User: The target is a DUF1798 family protein from Bacillaceae.

Target sequence: MTEDEQKKLHLQTNKLKELNNEAYGYFKLYSEGEKAADFIETVKPFADQVKEELDEWKPLALEWIKWKKPPYLHPEQIDQMAENFEILSVTCFQKDTKRKKLTERYKSIEYTLSLILQP

Starting nanobody, numbered sequentially: DVQLVESGGGLVQPGGSLRLSCAASESILSIHYLAWYRQGPGEQRELVAVIFRFGIIIYADSVKGRFTISRDNAKNMVYLLMSNLRPEDTAVYYCNRDEDDPWGQGTQVTVSS

Structure prediction before any mutation:
Amino acid sequence: MTEDEQKKLHLQTNKLKELNNEAYGYFKLYSEGEKAADFIETVKPFADQVKEELDEWKPLALEWIKWKKPPYLHPEQIDQMAENFEILSVTCFQKDTKRKKLTERYKSIEYTLSLILQP
Amino acid sequence: DVQLVESGGGLVQPGGSLRLSCAASESILSIHYLAWYRQGPGEQRELVAVIFRFGIIIYADSVKGRFTISRDNAKNMVYLLMSNLRPEDTAVYYCNRDEDDPWGQGTQVTVSS
């Protein structure tokens, strides 16, 4: 894996951490407010952005696992994290989302991303 | 390029029910979300319901509790079950995966006594 590919992976991984934090922020905002999130103006742009970033990131993350062979991170965890993030990117706007379940998804995503960013 | 064809519209009395169908030309398993929209006479097209690949659903406030969106991945179909229909539900109904994609012909729903 080239140095440029490793730098790109780190940039993409940090972008995903930012999006994960944004999702948690949206949950706080919409769980406390009376206003529902508009699909076209709010939910769709964020869900699409998360999906696009995950689709670009995932091939490099899988290649990094193949190259570095970390004992603590397997390809199945990458796939599971991506699915959890896609779910989070929508449920963070829904008022009936349970706080415990959303917080667990947020923490699980953060943990997986941090494993790639370890020095 | 997936093509989506709407059907199942018709004339119904207030309080009645209809089931609309959206038939896809290809597998819908990987499509991020599919949505129903409607456009009433002289109105802008508005969102009715969305169903995501992983089963999460969003409804417009005006149809919550009356409409049910569902998908059948094996048949490549998305459905909109409309119950307790009102005259203000009169519209051409469209299914689409993205607003920027071409719109189909739609299917007319008319709620009139």
């Amino acid at each position: 894996m080239t140095e440029d590919e490793q730098k790109k992976l780190h940039l993409q991984t940090n972008k995903l951490k930012e999006l994960n934090n944004e999702a948690y922020g949206y949950f706080k905002l919409y769980s406390e407010g009376e206003k529902a999130a508009d699909f076209i103006e709010t939910v769709k742009p964020f869900a699409d952005q998360v999906k696009e970033e995950l689709d670009e990131w995932k091939p490099l993350a899988l290649e990094w696992i193949k190259w570095k062979k970390p004992p603590y991170l397997h390809p199945e965890q990458i796939d599971q994290m991506a699915e959890n993030f896609e779910i989070l990117s929508v449920t963070c706007f829904q008022k009936d989302t349970k706080r415990k379940k959303l917080t667990e998804r947020y923490k699980s995503i953060e943990y997986t991303l941090s494993l790639i960013l370890q020095p | 390029d997936v093509q989506l064809v709407e059907s199942g519209g018709g004339l119904v009395q207030p309080g009645g029910s209809l089931r609309l169908s959206c038939a896809a030309s290809e597998s819908i398993l990987s499509i991020h979300y599919l949505a129903w929209y409607r456009q009433g006479p002289g109105e802008q097209r508005e969102l009715v319901a969305v169903i995501f690949r992983f089963g999460i659903i969003i409804y417009a406030d005006s149809v919550k509790g009356r409409f049910t969106i569902s998908r059948d991945n094996a048949k490549n179909m998305v459905y909109l079950l409309m119950s307790n229909l009102r005259p203000e539900d009169t519209a051409v109904y469209y299914c689409n995966r993205d607003e920027d994609d071409p719109w189909g012909q739609g299917t007319q729903v008319t709620v009139s006594s």

Reply: All structures and outcomes here are computed predictions, not measurements.

User: The first trial is L29S in the binder's CDR1, where Leu29 has no steady contact with the target. What happens?

Reply: Predicted binding is about the same, so the starting design remains the incumbent. Ser29 makes no lasting contact either, which probably explains why a small polar residue is tolerated.

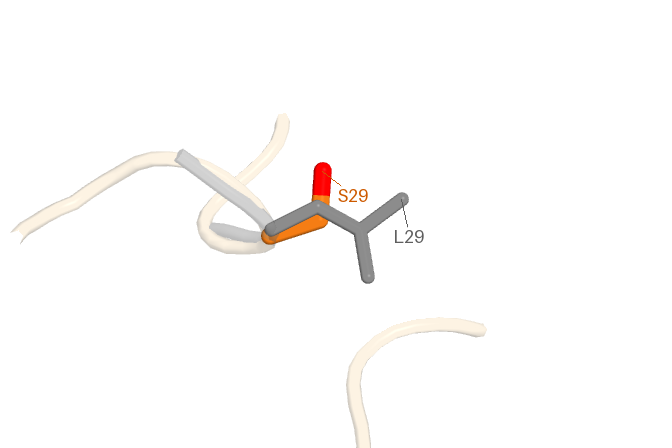
L29S, with no target residue near enough to draw; close-ups show old side chains in gray, new ones in orange and target residues in blue. These views use one predicted model apiece and draw its polar contacts as dashes; only those that persist from model to model count as bonds in the text.

User: In CDR2, Phe52 rests against the target's Phe39 and Val90. What does F52I do?

Reply: It is predicted to bind worse. Ile52 keeps Val90 but loses Phe39, suggesting that the ring is needed to span both. Among other shifts, binder Arg53 loses its salt bridge to target Glu86.

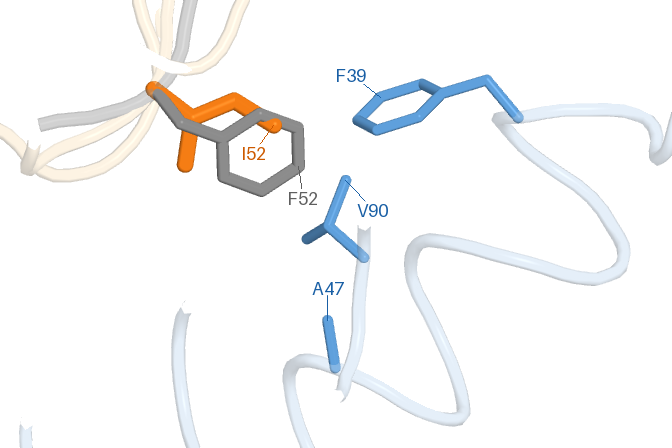
F52I beside target Phe39, Ala47 and Val90.

User: And Y33G? Tyr33, in CDR1, lies against target Phe39 and Lys44.

Reply: This variant is predicted to bind far worse. It cannot be placed confidently on the target, so its contacts are unknown. Removing the ring plausibly takes away a central support.

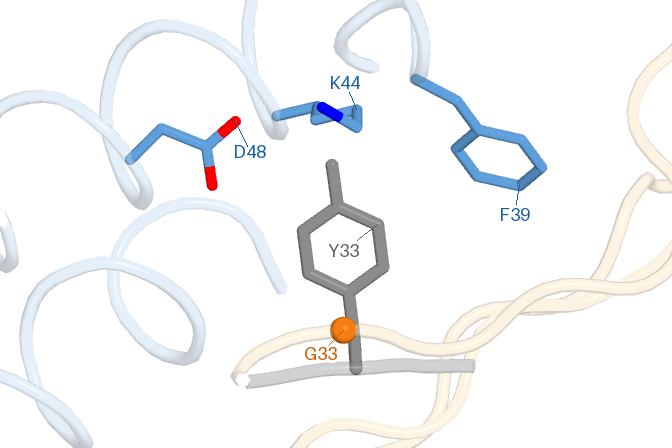
Y33G with target Phe39, Lys44 and Asp48.

User: Its neighbor His32 touches target Lys51. How does H32F fare?

Reply: The design is predicted to bind better and becomes the incumbent. Phe32 keeps Lys51 and adds target Ala47 and Glu86. Its nonpolar ring probably suits alanine and the carbon stems of those charged side chains.

The gain comes despite costs elsewhere: binder Ile56 leaves target Ile87 and Thr91, binder Ile57 loses a backbone hydrogen bond to target Gln94, and binder Arg53 now lies near the similarly charged Lys51.

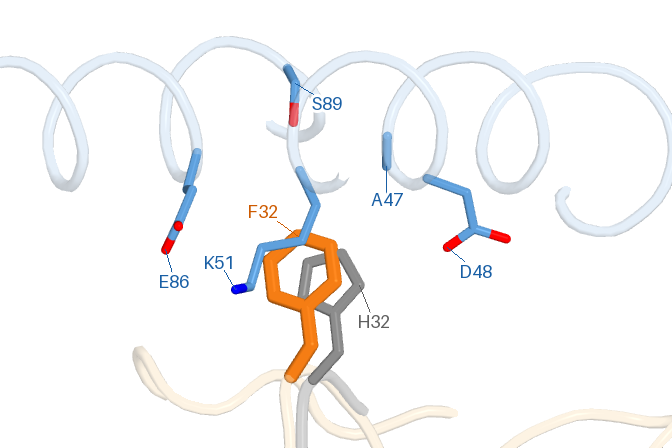
H32F among target Ala47, Asp48, Lys51, Glu86 and Ser89.

User: That Arg53, in CDR2, still forms a salt bridge with target Glu86. What about R53Y?

Reply: Tyrosine is predicted to bind better, and the substitution is carried forward. Tyr53 both hydrogen-bonds to Glu86 and lies against it, while binder Phe54 trades target Glu83 for Val90. A neutral donor may help by engaging the glutamate without repelling Lys51.

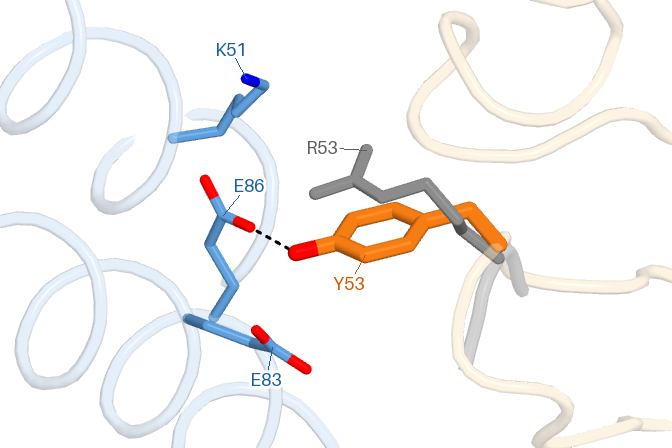
R53Y with target Lys51, Glu83 and Glu86.

User: Ile56 in CDR2 contacts target Val90. What if I56V shortens it?

Reply: Predicted binding is essentially unchanged, and the incumbent stays. Val56 still reaches Val90, so the extra carbon seems dispensable.

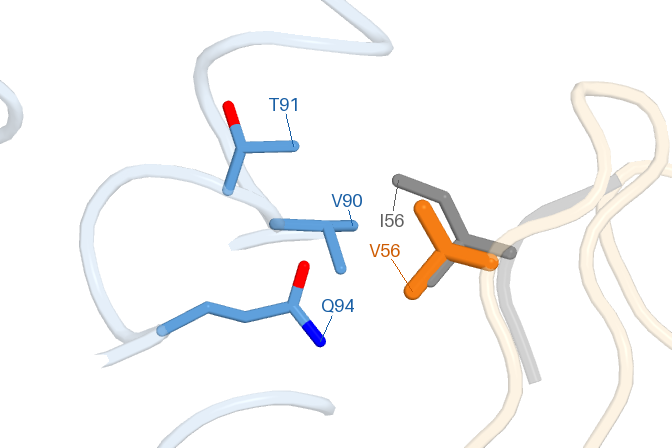
I56V near target Val90, Thr91 and Gln94.

User: In CDR3, Asp98 forms a salt bridge with target Lys44 but sits near the negative charge of target Asp48. What does D98Y give?

Reply: A design predicted to bind far worse. Tyr98 finds no steady partner, and binder Tyr53 loses its packing against target Glu86. The salt bridge is gone, and the bulky ring may fit poorly here.

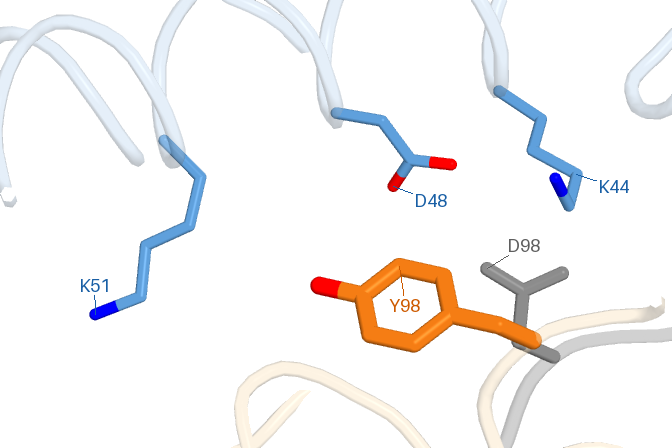
D98Y with target Lys44, Asp48 and Lys51.

User: Asp100, also in CDR3, has no lasting target contact. How does D100N compare?

Reply: It is predicted to bind better, and joins H32F and R53Y in the incumbent. Asn100 has no steady contact either, so contacts do not explain the gain. Removing a negative charge could help near an acidic surface, but that is conjecture.

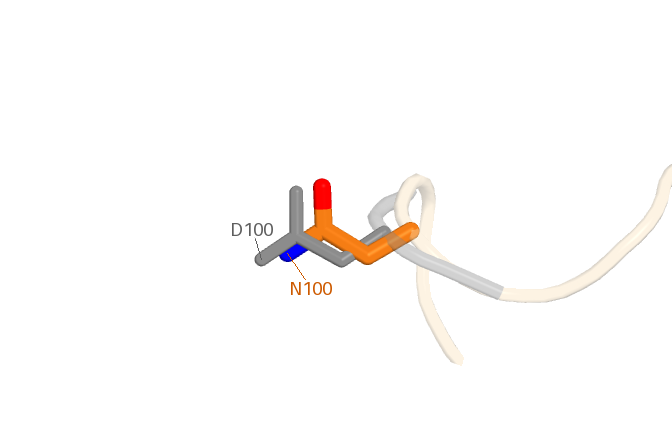
D100N, with no target residue close enough to show.

User: Binder Tyr33 now touches target Phe39, Lys44 and Asp48, with a hydrogen bond to Asp48. What follows from Y33F?

Reply: Without the hydroxyl, the nanobody is predicted to bind worse. Phe33 retains Phe39 and Lys44 but loses both the bond and the packing with Asp48. Tyrosine's polar tip therefore appears to add something beyond its ring.

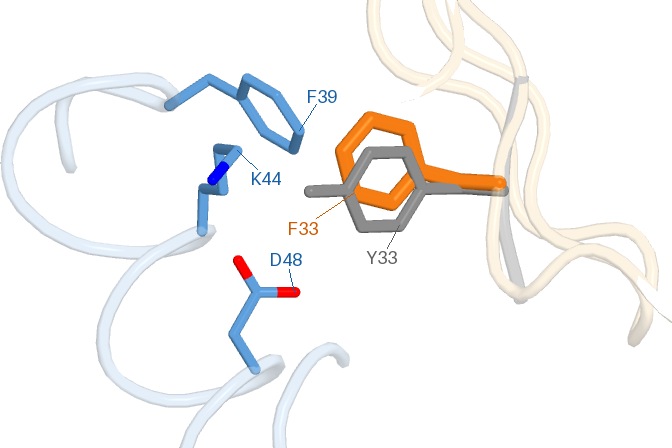
Y33F beside target Phe39, Lys44 and Asp48.

User: Back at binder Asp98, which pairs with target Lys44, what does D98N do?

Reply: It is predicted to bind about as well, and the incumbent keeps aspartate. Asn98 only grazes target Lys44 and Asp48. The salt bridge thus seems to offer little net benefit, and tyrosine's problem was more likely its size.

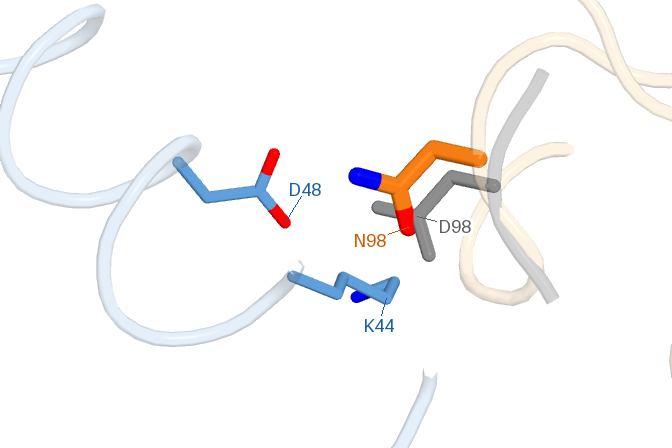
D98N with target Lys44 and Asp48.

User: D98E keeps the charge that pairs with Lys44 and lengthens the side chain. How does that go?

Reply: Glutamate is predicted to bind worse. Glu98 holds no steady target contact, although binder Ile56 picks up target Gln94. Since asparagine is tolerated, length probably matters more here than charge.

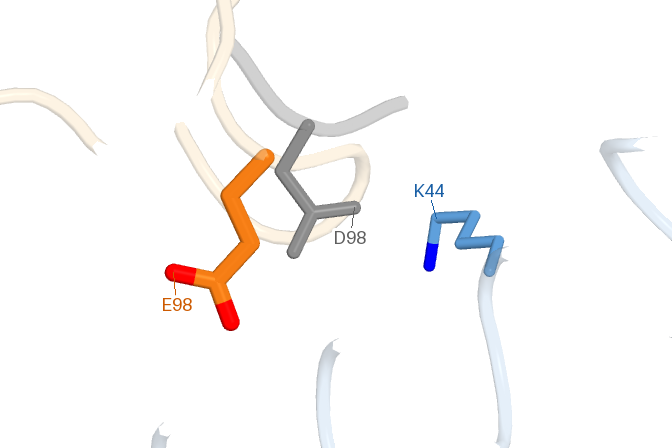
D98E near target Lys44.

User: Phe54 in CDR2 lies across target Glu86, Ile87 and Val90. What about F54L?

Reply: That substitution is predicted to bind far worse. Leu54 keeps Glu86 and Ile87 but exchanges Val90 for target Glu83, and binder Ile56 regains Ile87. A flat ring probably covers this helical patch better than a branched chain does.

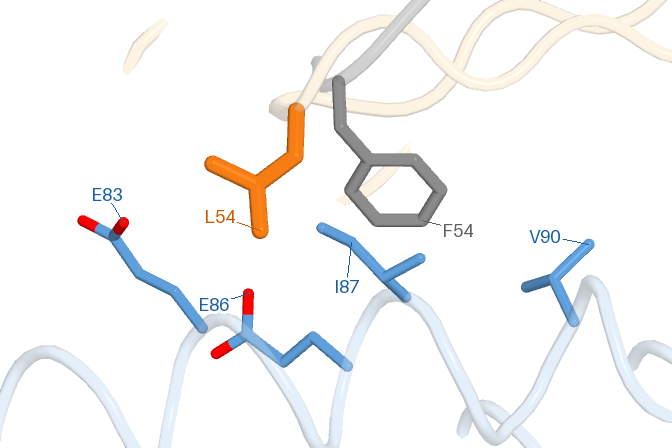
F54L among target Glu83, Glu86, Ile87 and Val90.

User: F52M puts a flexible chain where binder Phe52 meets target Phe39 and Val90. What is the result?

Reply: With methionine, the design is predicted to bind far worse. Like isoleucine, Met52 touches Val90 and misses Phe39. Hydrophobicity alone apparently cannot replace contact between the aromatic rings, though the contacts do not explain the size of this drop.

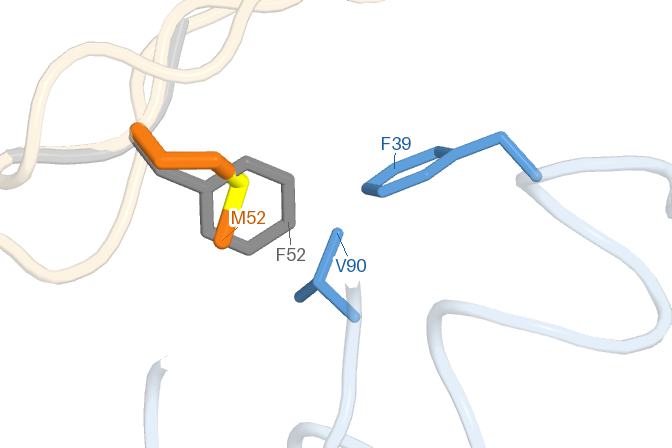
F52M with target Phe39 and Val90.

User: Y33S puts a small hydroxyl-bearing residue where binder Tyr33 touches target Phe39 and Lys44 and bonds to Asp48. What happens?

Reply: It is predicted to bind far worse and, as with glycine, no reliable arrangement of the complex emerges. Serine is presumably too short to supply the packing or put its hydroxyl where tyrosine does.

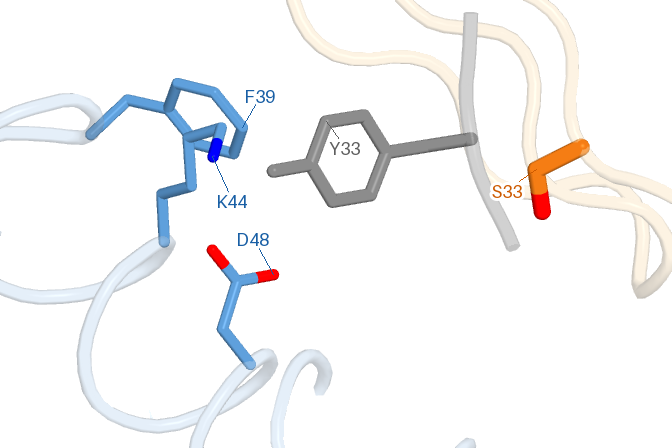
Y33S with target Phe39, Lys44 and Asp48.

User: Val50 in CDR2 also touches target Phe39. How does V50I fare?

Reply: The variant is predicted to bind far worse. Ile50 still meets Phe39, but binder Tyr33 no longer does. Target Lys44 switches its salt bridge from binder Asp98 to Glu99, and binder Ile56 gains target Gln94. The added carbon may crowd the cluster around Phe39 and displace its neighbors.

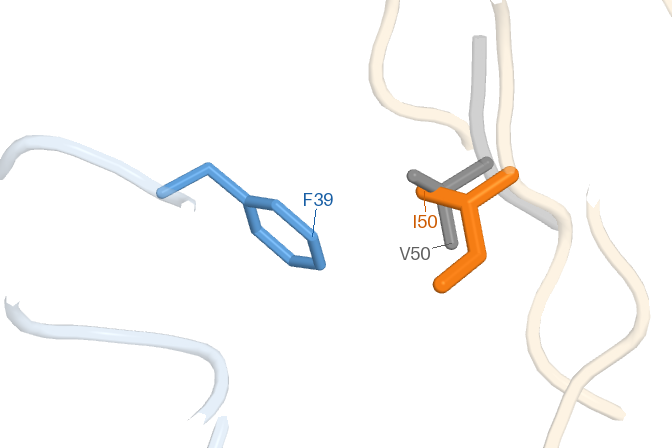
V50I beside target Phe39.

User: Binder Tyr53 lies against target Glu86 and hydrogen-bonds to it. What does Y53G do?

Reply: Glycine is predicted to bind worse, so tyrosine stays. Gly53 has no steady contact, suggesting that tyrosine contributes through its own interactions as well as by replacing arginine's charge.

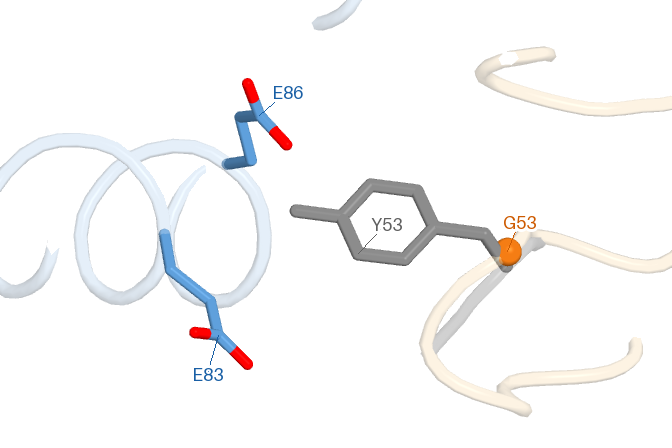
Y53G near target Glu83 and Glu86.

User: Which design is best overall, and what does this target want from a binder?

Reply: The incumbent carrying H32F, R53Y and D100N is predicted to bind far better than the start, with a confidently modelled interface.

Final sequence: DVQLVESGGGLVQPGGSLRLSCAASESILSIFYLAWYRQGPGEQRELVAVIFYFGIIIYADSVKGRFTISRDNAKNMVYLLMSNLRPEDTAVYYCNRDENDPWGQGTQVTVSS

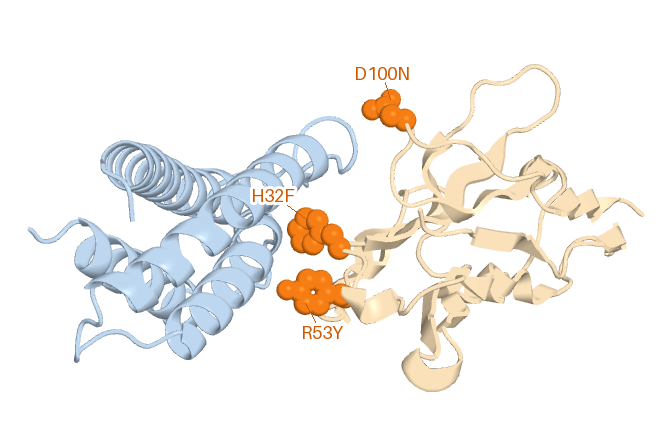
The final complex, with the target pale blue, the binder pale orange and side chains that differ from the start as orange spheres.

The predictions favor a closely fitted cluster around target Phe39, formed by binder Tyr33, Leu47, Val50, Phe52 and Ile58, although Leu47 and Ile58 are untested. Position 33 does best with both a ring and a hydroxyl that reaches target Asp48, position 52 with an aromatic ring, and position 50 with valine rather than the larger isoleucine.

Around target Glu86, they favor phenylalanine at binder positions 32 and 54 and a neutral, hydrogen-bonding tyrosine at 53. Position 56 accepts isoleucine or valine. In CDR3, they favor a short aspartate or asparagine at 98 and, for unclear reasons, asparagine at 100.

The changes to avoid, by these predictions, are removing the rings at 33, 52, 53 or 54 and adding bulk at 50 or 98.